Researcher: The target is bis(5'-nucleosyl)-tetraphosphatase (symmetrical), from Pseudomonadota.

Target sequence: MATYLIGDVHGCYDELIALLHKVEFTPGKDTLWLTGDLVARGPGSLDVLRYVKSLGDSVRLVLGNHDLHLLAVFAGISRNKPKDRLTPLLEAPDADELLNWLRRQPLLQIDEEKKLVMAHAGITPQWIYRPPKSARAM

Starting minibinder: GEDEDEDDRPLPPVSALPPEQRELARERLRDSPPGQGWAILLDDGRFLGVIRLRDGSERAWRSRPDFDFLRIFARRAARAHFPDRPEIAAAYAQ

Modelled complex:
């Protein structure tokens, strides 16, 4: 059982999958911590959300600035910026399901047992227990 | 600077919110474990950050246009949740 920490995925689905394959990440056995900004800029925001949601309890995540911006665009409050490459996600048949799931994700995660505090701005390193199989944020 | 002053303020209680926002916060926090922070998108485009602390108290902070919401909420929430460990909140002092 290993814990992997990855930040700022920014819609880079192929890179995320290649990294997880390289470290042999195993859903149901290993845990993935994501520090936010899953979406925007990269071409695969839709695939990232579908994949991360499918991981269920194998993932712990916090929302980042681009994730919050996407939620505001989805609600009709903020303007979609073409450079963010969010349109395929916003137009997907499962967009409502994915974005309602995303908006329920936390801004802050505390794991008292691991003495870990995660927010998009960072993780408190004095409290981090690092198992033998670790991945660094890309 | 203004971000440093905002970072040092106590995190307001949910009871201080306007009634509609207070109900949204309480609903979001109903099943929340202590130490998890959550965001609620408000009709005006601002975010309301909410958290239940170790002592069971419920706190909230509404985003402001001129401040870094995620950093400030995380720092103030960490300070409120770990008042005896100021180094944890200091990690978000950027």
């Amino acid at each position: 059982m290993a814990t992997y920490l990855i930040g700022d995925v920014h819609g880079c689905y192929d890179e995320l999958i290649a990294l997880l394959h390289k470290v042999e990440f195993t859903p149901g056995k290993d845990t993935l911590w994501l520090t936010g900004d899953l979406v925007a800029r990269g071409p695969g925001s839709l695939d990232v959300l579908r994949y991360v949601k499918s991981l269920g309890d194998s993932v712990r995540l916090v929302l980042g600035n681009h994730d919050l911006h996407l939620l505001a665009v989805f609600a009709g409050i903020s303007r979609n910026k073409p450079k963010d490459r969010l349109t395929p996600l916003l137009e997907a048949p499962d967009a409502d399901e994915l974005l309602n799931w995303l908006r329920r994700q936390p801004l802050l995660q505390i794991d008292e047992e691991k003495k870990l505090v995660m927010a998009h701005a960072g993780i408190t390193p004095q409290w981090i227990y690092r198992p033998p199989k670790s991945a660094r944020a890309m | 600077g203004e971000d440093e002053d905002e970072d040092d303020r106590p995190l307001p209680p949910v009871s201080a919110l306007p009634p509609e926002q207070r109900e949204l916060a309480r609903e979001r926090l109903r099943d929340s474990p202590p130490g998890q922070g959550w965001a609620i998108l408000l009709d005006d485009g601002r975010f309301l950050g909410v958290i239940r602390l170790r002592d069971g108290s419920e706190r909230a902070w509404r985003s402001r246009p001129d401040f870094d919401f995620l950093r400030i909420f995380a720092r103030r929430a960490a300070r409120a949740h770990f008042p005896d460990r100021p180094e944890i909140a200091a990690a978000y002092a950027q």

Modeller: All structures and outcomes here are computed predictions, not measurements, and real binding may differ.

Researcher: Is the binder mutation p.Ala77Leu predicted to be tolerated without loss of affinity?

Modeller: No, predicted affinity falls. Ala77, in binder helix 3, only grazes target Leu108, and with leucine the binder cannot be placed reliably. The larger side chain may lack room.

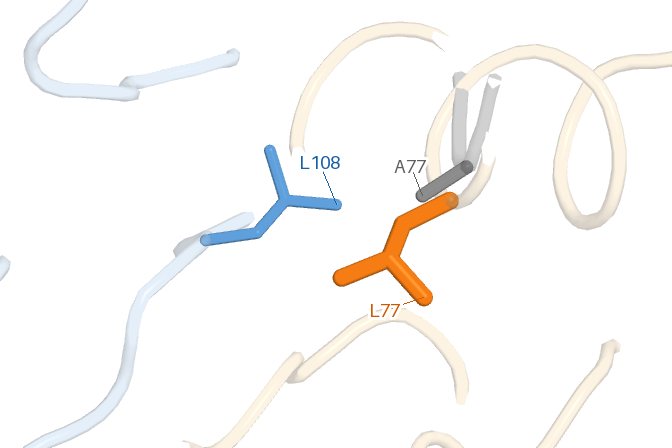
Binder mutation p.Ala77Leu, with the old side chain in gray, the new one in orange and target Leu108 in blue. Dashes in these pictures mark polar contacts in a single prediction; the text goes by what most predictions agree on, which may be fewer bonds.

Researcher: Would you keep p.Phe69Tyr/p.Leu70Asn or drop it?

Modeller: Either way; modelled binding hardly shifts, so the starting design stays. In binder helix 3, Tyr69 keeps target Leu68 but loses Leu107, while Asn70 retains only target His120 from leucine's broad patch. New contacts may compensate, including a backbone hydrogen bond between binder Gly35 and target Ile110.

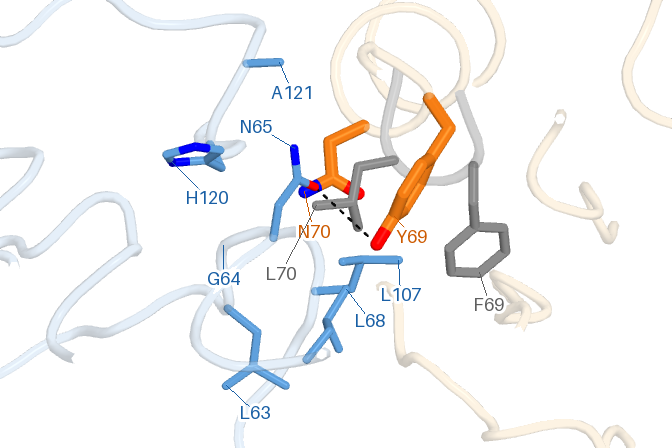
Mutations p.Phe69Tyr/p.Leu70Asn near target Asn65, Leu68, Leu107 and His120.

Researcher: In which direction does p.Ile88Met/p.Tyr92Arg push predicted binding?

Modeller: Nowhere much, and it is not adopted. In binder helix 4, residue 88 moves from target Val117 to Lys115, and Arg92 gives up tyrosine's packing and hydrogen bonds, merely brushing target Leu116. The binder repositions, and the contacts don't explain why these losses cost so little.

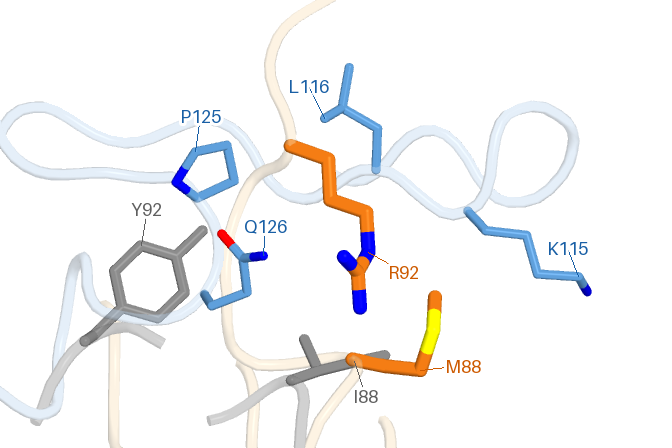
Mutations p.Ile88Met/p.Tyr92Arg near target Lys115 and Leu116, with the old binder overlaid on the new pose.

Researcher: Does p.Tyr92Phe weaken the modelled interaction?

Modeller: No, it is predicted to tighten, and this becomes the running best. Binder Phe92 loses tyrosine's hydrogen bonds to the target backbone but still lies against Val117, Ala119, Ala121 and Gly122. Binder Gly35 also gains the backbone bond to target Ile110. This largely nonpolar patch may prefer a ring without a hydroxyl.

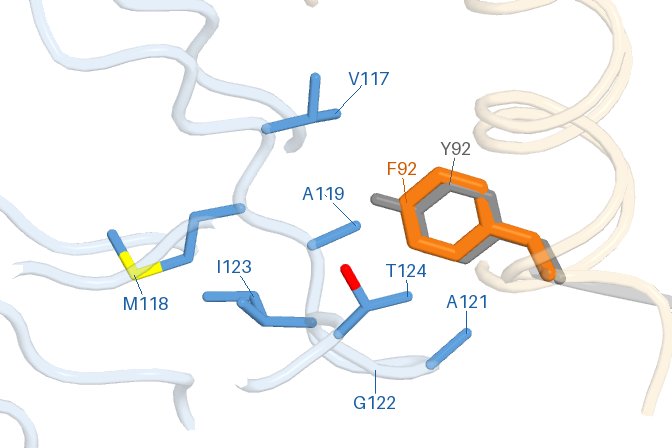
Mutation p.Tyr92Phe beside target Val117, Ala119, Ala121 and Gly122.

Researcher: Is p.Gly35Gln tolerated on that background?

Modeller: No, expected affinity drops. In this binder loop, glutamine hydrogen-bonds to target Glu112, but glycine's backbone bond to target Ile110 disappears. That seems a poor exchange here.

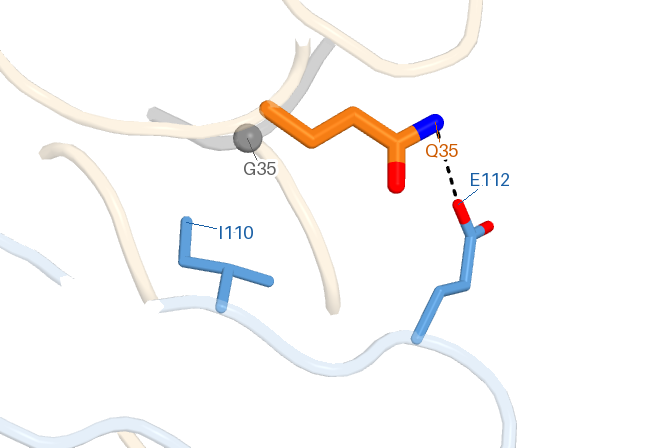
Mutation p.Gly35Gln with target Ile110 and Glu112.

Researcher: Would you keep or drop p.Glu58Ala?

Modeller: Drop it; predicted binding suffers badly. Glu58, in binder strand 3, has no lasting target contact, yet the variant has no dependable placement. Contacts don't explain this, though the glutamate might support the binder's own fold.

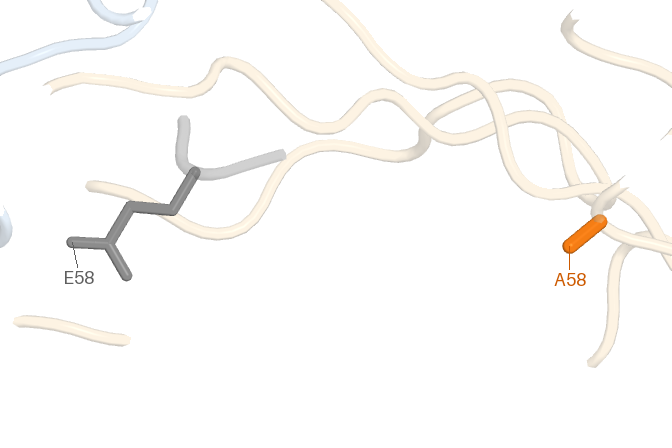
Mutation p.Glu58Ala overlaid on the earlier pose, with no target residue near enough to draw.

Researcher: Which way does p.Leu41Gln/p.Ile88Asn move modelled binding?

Modeller: Sharply downward. Leu41, in binder strand 1, rests on target Ala72 and Ile77, whereas glutamine hydrogen-bonds to the backbone of target Leu71. Binder Asn88 loses isoleucine's contact with target Val117. Replacing hydrophobic packing with polar groups probably hurts, but the blame can't be divided.

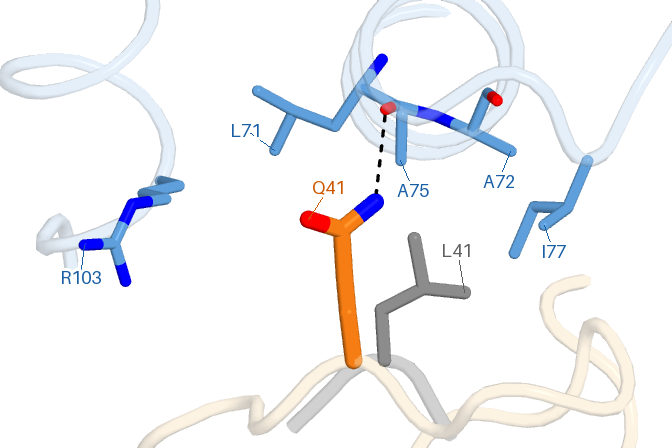
Mutation p.Leu41Gln among target Leu71, Ala72 and Ile77.

Researcher: Is p.Gly37Arg expected to weaken the interaction?

Modeller: Yes, the predicted weakening is large. Binder loop residue Gly37 makes backbone hydrogen bonds with target Leu107 and Leu108. Arginine presses against both but keeps only the bond to Leu107. The binder shifts, and its Arg54 loses a salt bridge to target Glu112. A bulky side chain seems to disrupt the close backbone pairing.

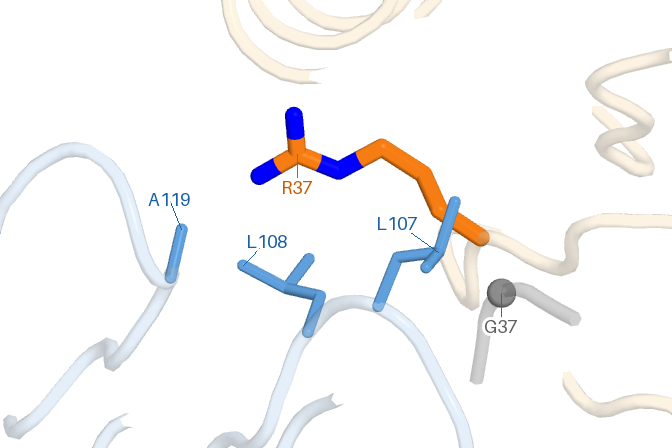
Mutation p.Gly37Arg beside target Leu107, Leu108 and Ala119.

Researcher: Does the design tolerate p.Gly37Ile/p.Phe92Ser?

Modeller: No, computed affinity falls steeply, and no trustworthy binding arrangement emerges. The variant adds bulk at the backbone pairing and removes the binder ring covering target Val117 and Ala119. Either change could be responsible.

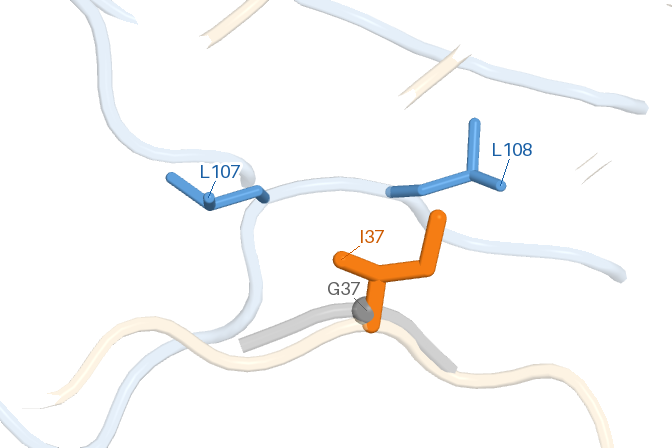
Mutation p.Gly37Ile with target Leu107 and Leu108.

Researcher: Is p.Gly37Ile/p.Trp38Tyr one to keep or to drop?

Modeller: Drop it; modelled binding is far poorer. Tyr38, in binder strand 1, preserves tryptophan's contacts with target Arg104, Gln105 and Pro106. Binder Ile37, like arginine, loses the backbone bond to target Leu108 as the pose changes. That resemblance points toward position 37 without clearing the tyrosine.

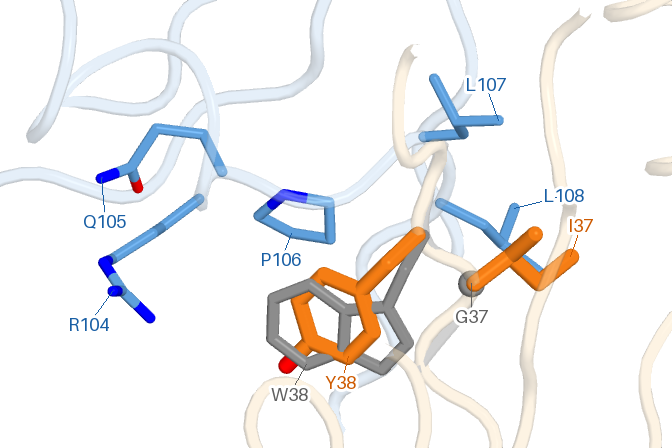
Mutations p.Gly37Ile/p.Trp38Tyr along target Arg104 to Leu108.

Researcher: In which direction does p.Leu70Tyr/p.Phe82Gly push expected binding?

Modeller: Far downward. Binder Tyr70 adds hydrogen bonds to the backbone of target Leu63, Gly64 and Asn65, but glycine at loop position 82 gives up phenylalanine's packing against target Ile110 and Glu112. The binder moves, and its Phe92 leaves target Ala119 and Ala121. The new bonds apparently cannot offset the lost packing.

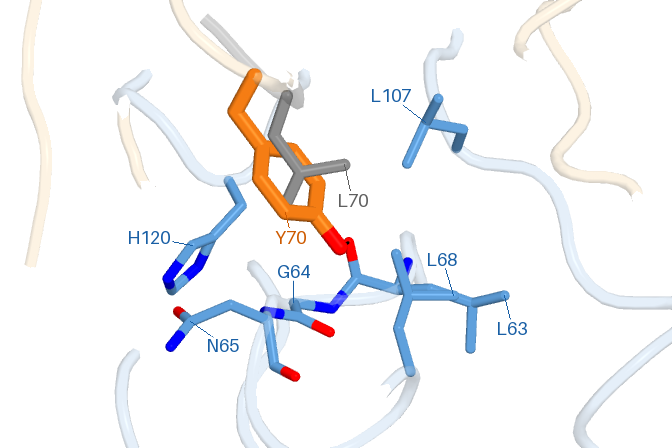
Mutation p.Leu70Tyr near target Leu63, Gly64, Asn65 and His120.

Researcher: Does p.Arg54Tyr weaken the predicted interaction?

Modeller: Yes, severely. Binder loop residue Arg54 forms the salt bridge with target Glu112, and with tyrosine the binder's placement becomes uncertain. A neutral ring cannot replace that charge pairing, which may account for the loss.

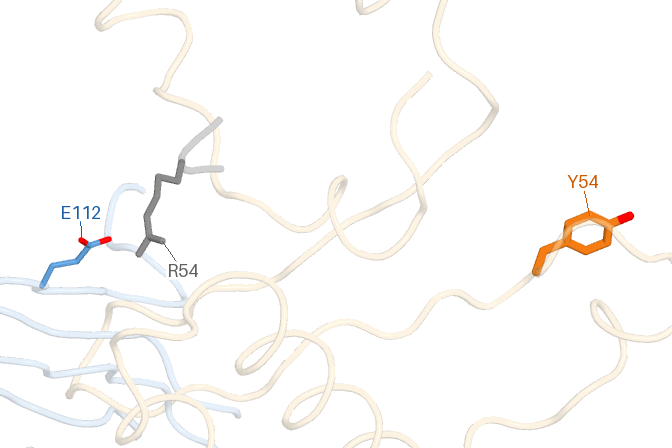
Mutation p.Arg54Tyr overlaid on the earlier pose, beside target Glu112.

Researcher: Is p.Ala74Ser/p.Phe92Tyr tolerated?

Modeller: No, predicted affinity declines. Position 74, in binder helix 3, only skims the target with either residue. The restored Tyr92 lacks phenylalanine's contact with target Val117, and binder Arg71 leaves target Ala121. This fits the earlier preference for phenylalanine, although serine may contribute.

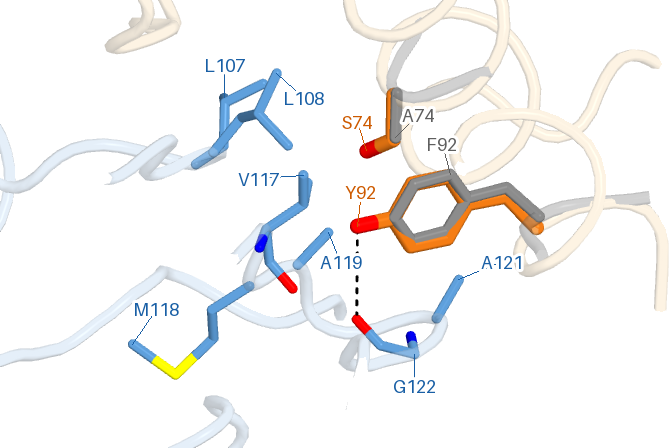
Mutations p.Ala74Ser/p.Phe92Tyr near target Leu107, Val117, Ala119 and Ala121.

Researcher: Would you keep p.Phe47Trp/p.Phe82Trp or drop it?

Modeller: Keep it; predicted binding improves, and both mutations join Phe92 in the running best. Trp47, in binder strand 2, holds target Leu68 and adds Leu71. Binder Trp82 holds target Ile110 and exchanges Glu112 for Val117. Broader hydrophobic coverage plausibly outweighs the lost backbone bonds from binder Gly35 to target Ile110 and binder Gly37 to target Leu108. Neither tryptophan can be credited alone.

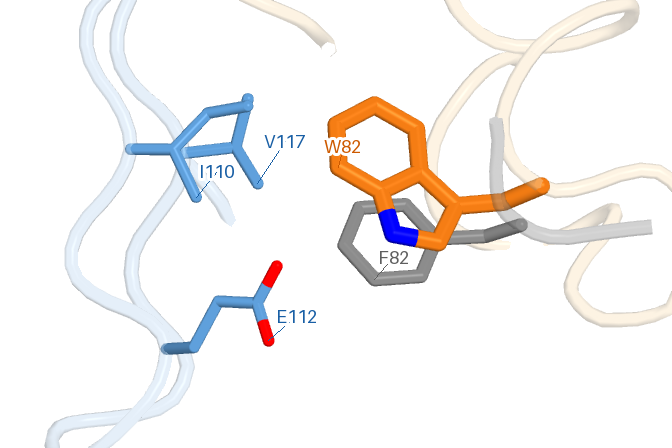
Mutation p.Phe82Trp with target Ile110, Glu112 and Val117.

Researcher: Where does p.Gly35Gln/p.Trp38Phe send computed binding?

Modeller: Upward, so both mutations enter the running best. Binder Gln35 settles against target Ile110, which glycine only brushed. Binder Phe38 keeps target Gln105 and Pro106 but releases Arg104, and binder Gln36 gains contact with that proline. Glutamine at 35 may cost less now because the backbone bond it displaced earlier is already gone, but its effect isn't separated from that of Phe38.

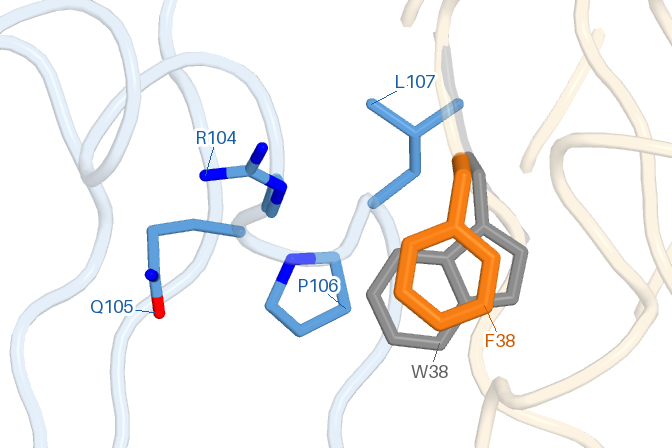
Mutation p.Trp38Phe beside target Arg104, Gln105 and Pro106.

Researcher: Does p.Arg62Leu/p.Trp82Phe weaken the modelled interaction?

Modeller: No, it is essentially unaffected, and the running best stands. Position 62, in binder strand 3, has no persistent target contact either way. Binder Phe82 still covers target Ile110 and Val117 and adds Lys115, so either ring appears serviceable here. Backbone bonds to the target pass from binder Gln36 to its neighbours Gln35 and Gly37.

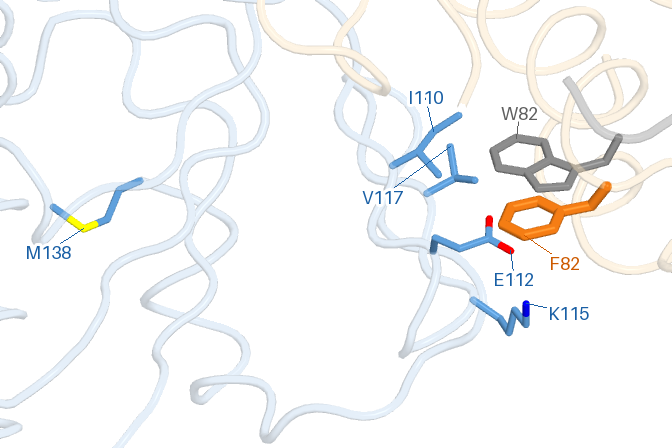
Mutation p.Trp82Phe near target Ile110, Lys115 and Val117.

Researcher: Can p.Ala39Glu/p.Arg85Leu be accommodated without loss of predicted affinity?

Modeller: No, the expected loss is large. Ala39, in binder strand 1, sits against target Leu107, and glutamate reaches target Leu63 as well. Binder loop residue Leu85 meets target Tyr129, where arginine had no regular partner. A charge between two leucines is a likely liability, though this pair doesn't isolate it.

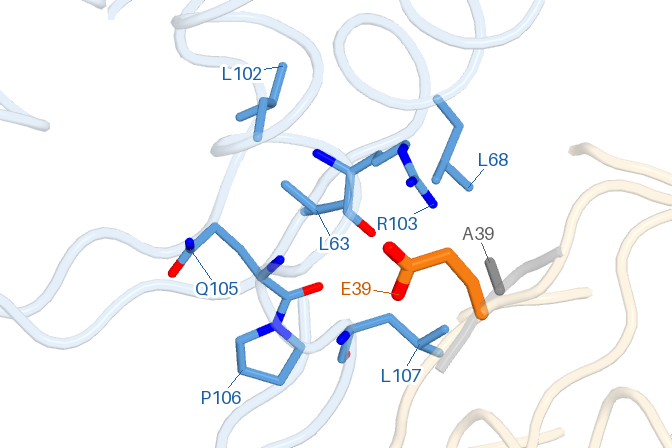
Mutation p.Ala39Glu among target Leu63, Leu68 and Leu107.

Researcher: Would you carry p.Phe38Leu/p.Asp68Glu forward or drop it?

Modeller: Drop it; computed binding suffers greatly. Binder Leu38 retains target Pro106 but loses Gln105, and binder loop residue Glu68 loses aspartate's faint contact with target Asn65. The backbone bonds around binder Gln36 rearrange too, but they also do so in the harmless p.Arg62Leu/p.Trp82Phe. A flat ring may fit position 38 better, although Glu68 could share the blame.

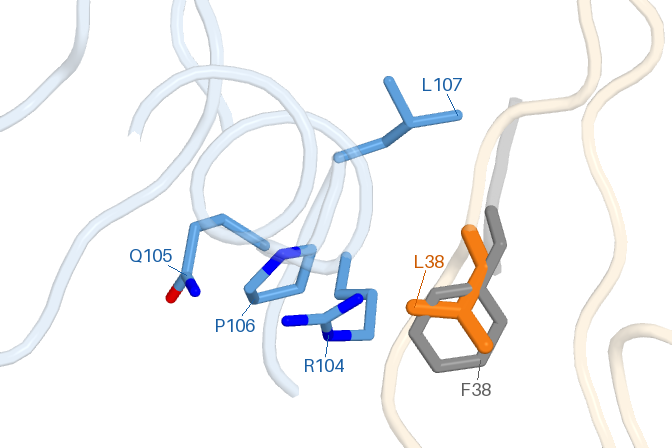
Mutation p.Phe38Leu beside target Gln105 and Pro106.

Researcher: In which direction does p.Trp82Ile/p.Phe92Tyr push predicted binding?

Modeller: Steeply downward. Binder Ile82 keeps target Val117 but loses Ile110. Binder Tyr92 finds no stable contact, whereas phenylalanine lies against target Val117, Ala119 and Trp127. The binder shifts, and its Trp47 leaves target Leu71. Disturbing both aromatic contacts together probably unseats it.

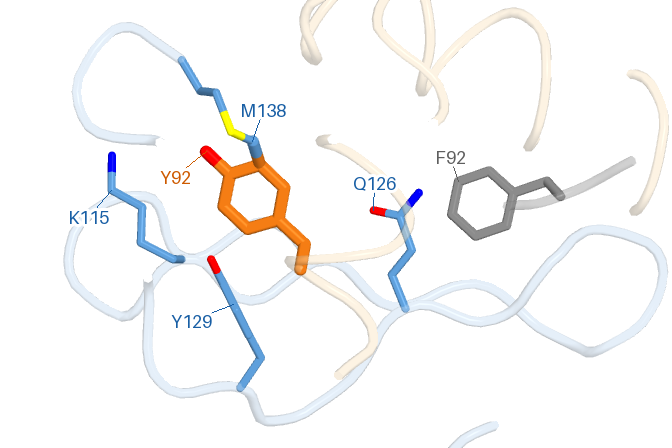
Mutation p.Phe92Tyr with target Lys115, Gln126 and Tyr129, the old binder overlaid on the new pose.

Researcher: Which design comes out best overall?

Modeller: The one carrying p.Gly35Gln/p.Trp38Phe/p.Phe47Trp/p.Phe82Trp/p.Tyr92Phe. It is predicted to bind far better than the starting design, with a confidently modelled interface.

Its sequence: GEDEDEDDRPLPPVSALPPEQRELARERLRDSPPQQGFAILLDDGRWLGVIRLRDGSERAWRSRPDFDFLRIFARRAARAHWPDRPEIAAAFAQ

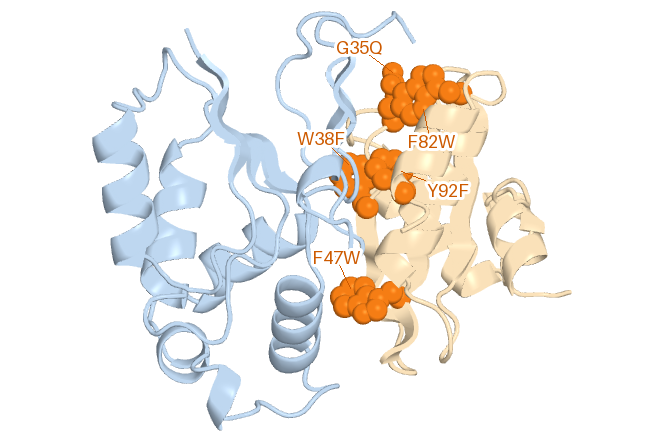
The whole final complex, with the target in pale blue, the binder in pale orange and side chains that differ from the start as orange spheres.

Researcher: What does this target want from a binder?

Modeller: The predictions favor a binder loop that pairs backbone to backbone with target Leu107 and Leu108, with glycine at binder position 37. Around it they favor aromatic binder side chains: Phe38 on target Gln105 and Pro106, Trp47 on target Leu68 and Leu71, tryptophan or phenylalanine at 82 on target Ile110 and Val117, and Phe92 on target Val117, Ala119 and Trp127. Only Phe92 shows a benefit in isolation, and the value of binder Gln35 depends on its surroundings.

They also favor retaining binder Arg54 opposite target Glu112, small residues at binder positions 39 and 77, and hydrophobic Leu41. Binder Glu58 is worth preserving despite having no steady target contact. The changes to avoid are bulk at 37 or 77, replacing Arg54 with a neutral ring and, on the less certain evidence of paired mutations, a negative charge at 39, polar residues at 41 and 88 together, or loss of the rings at 38 and 82.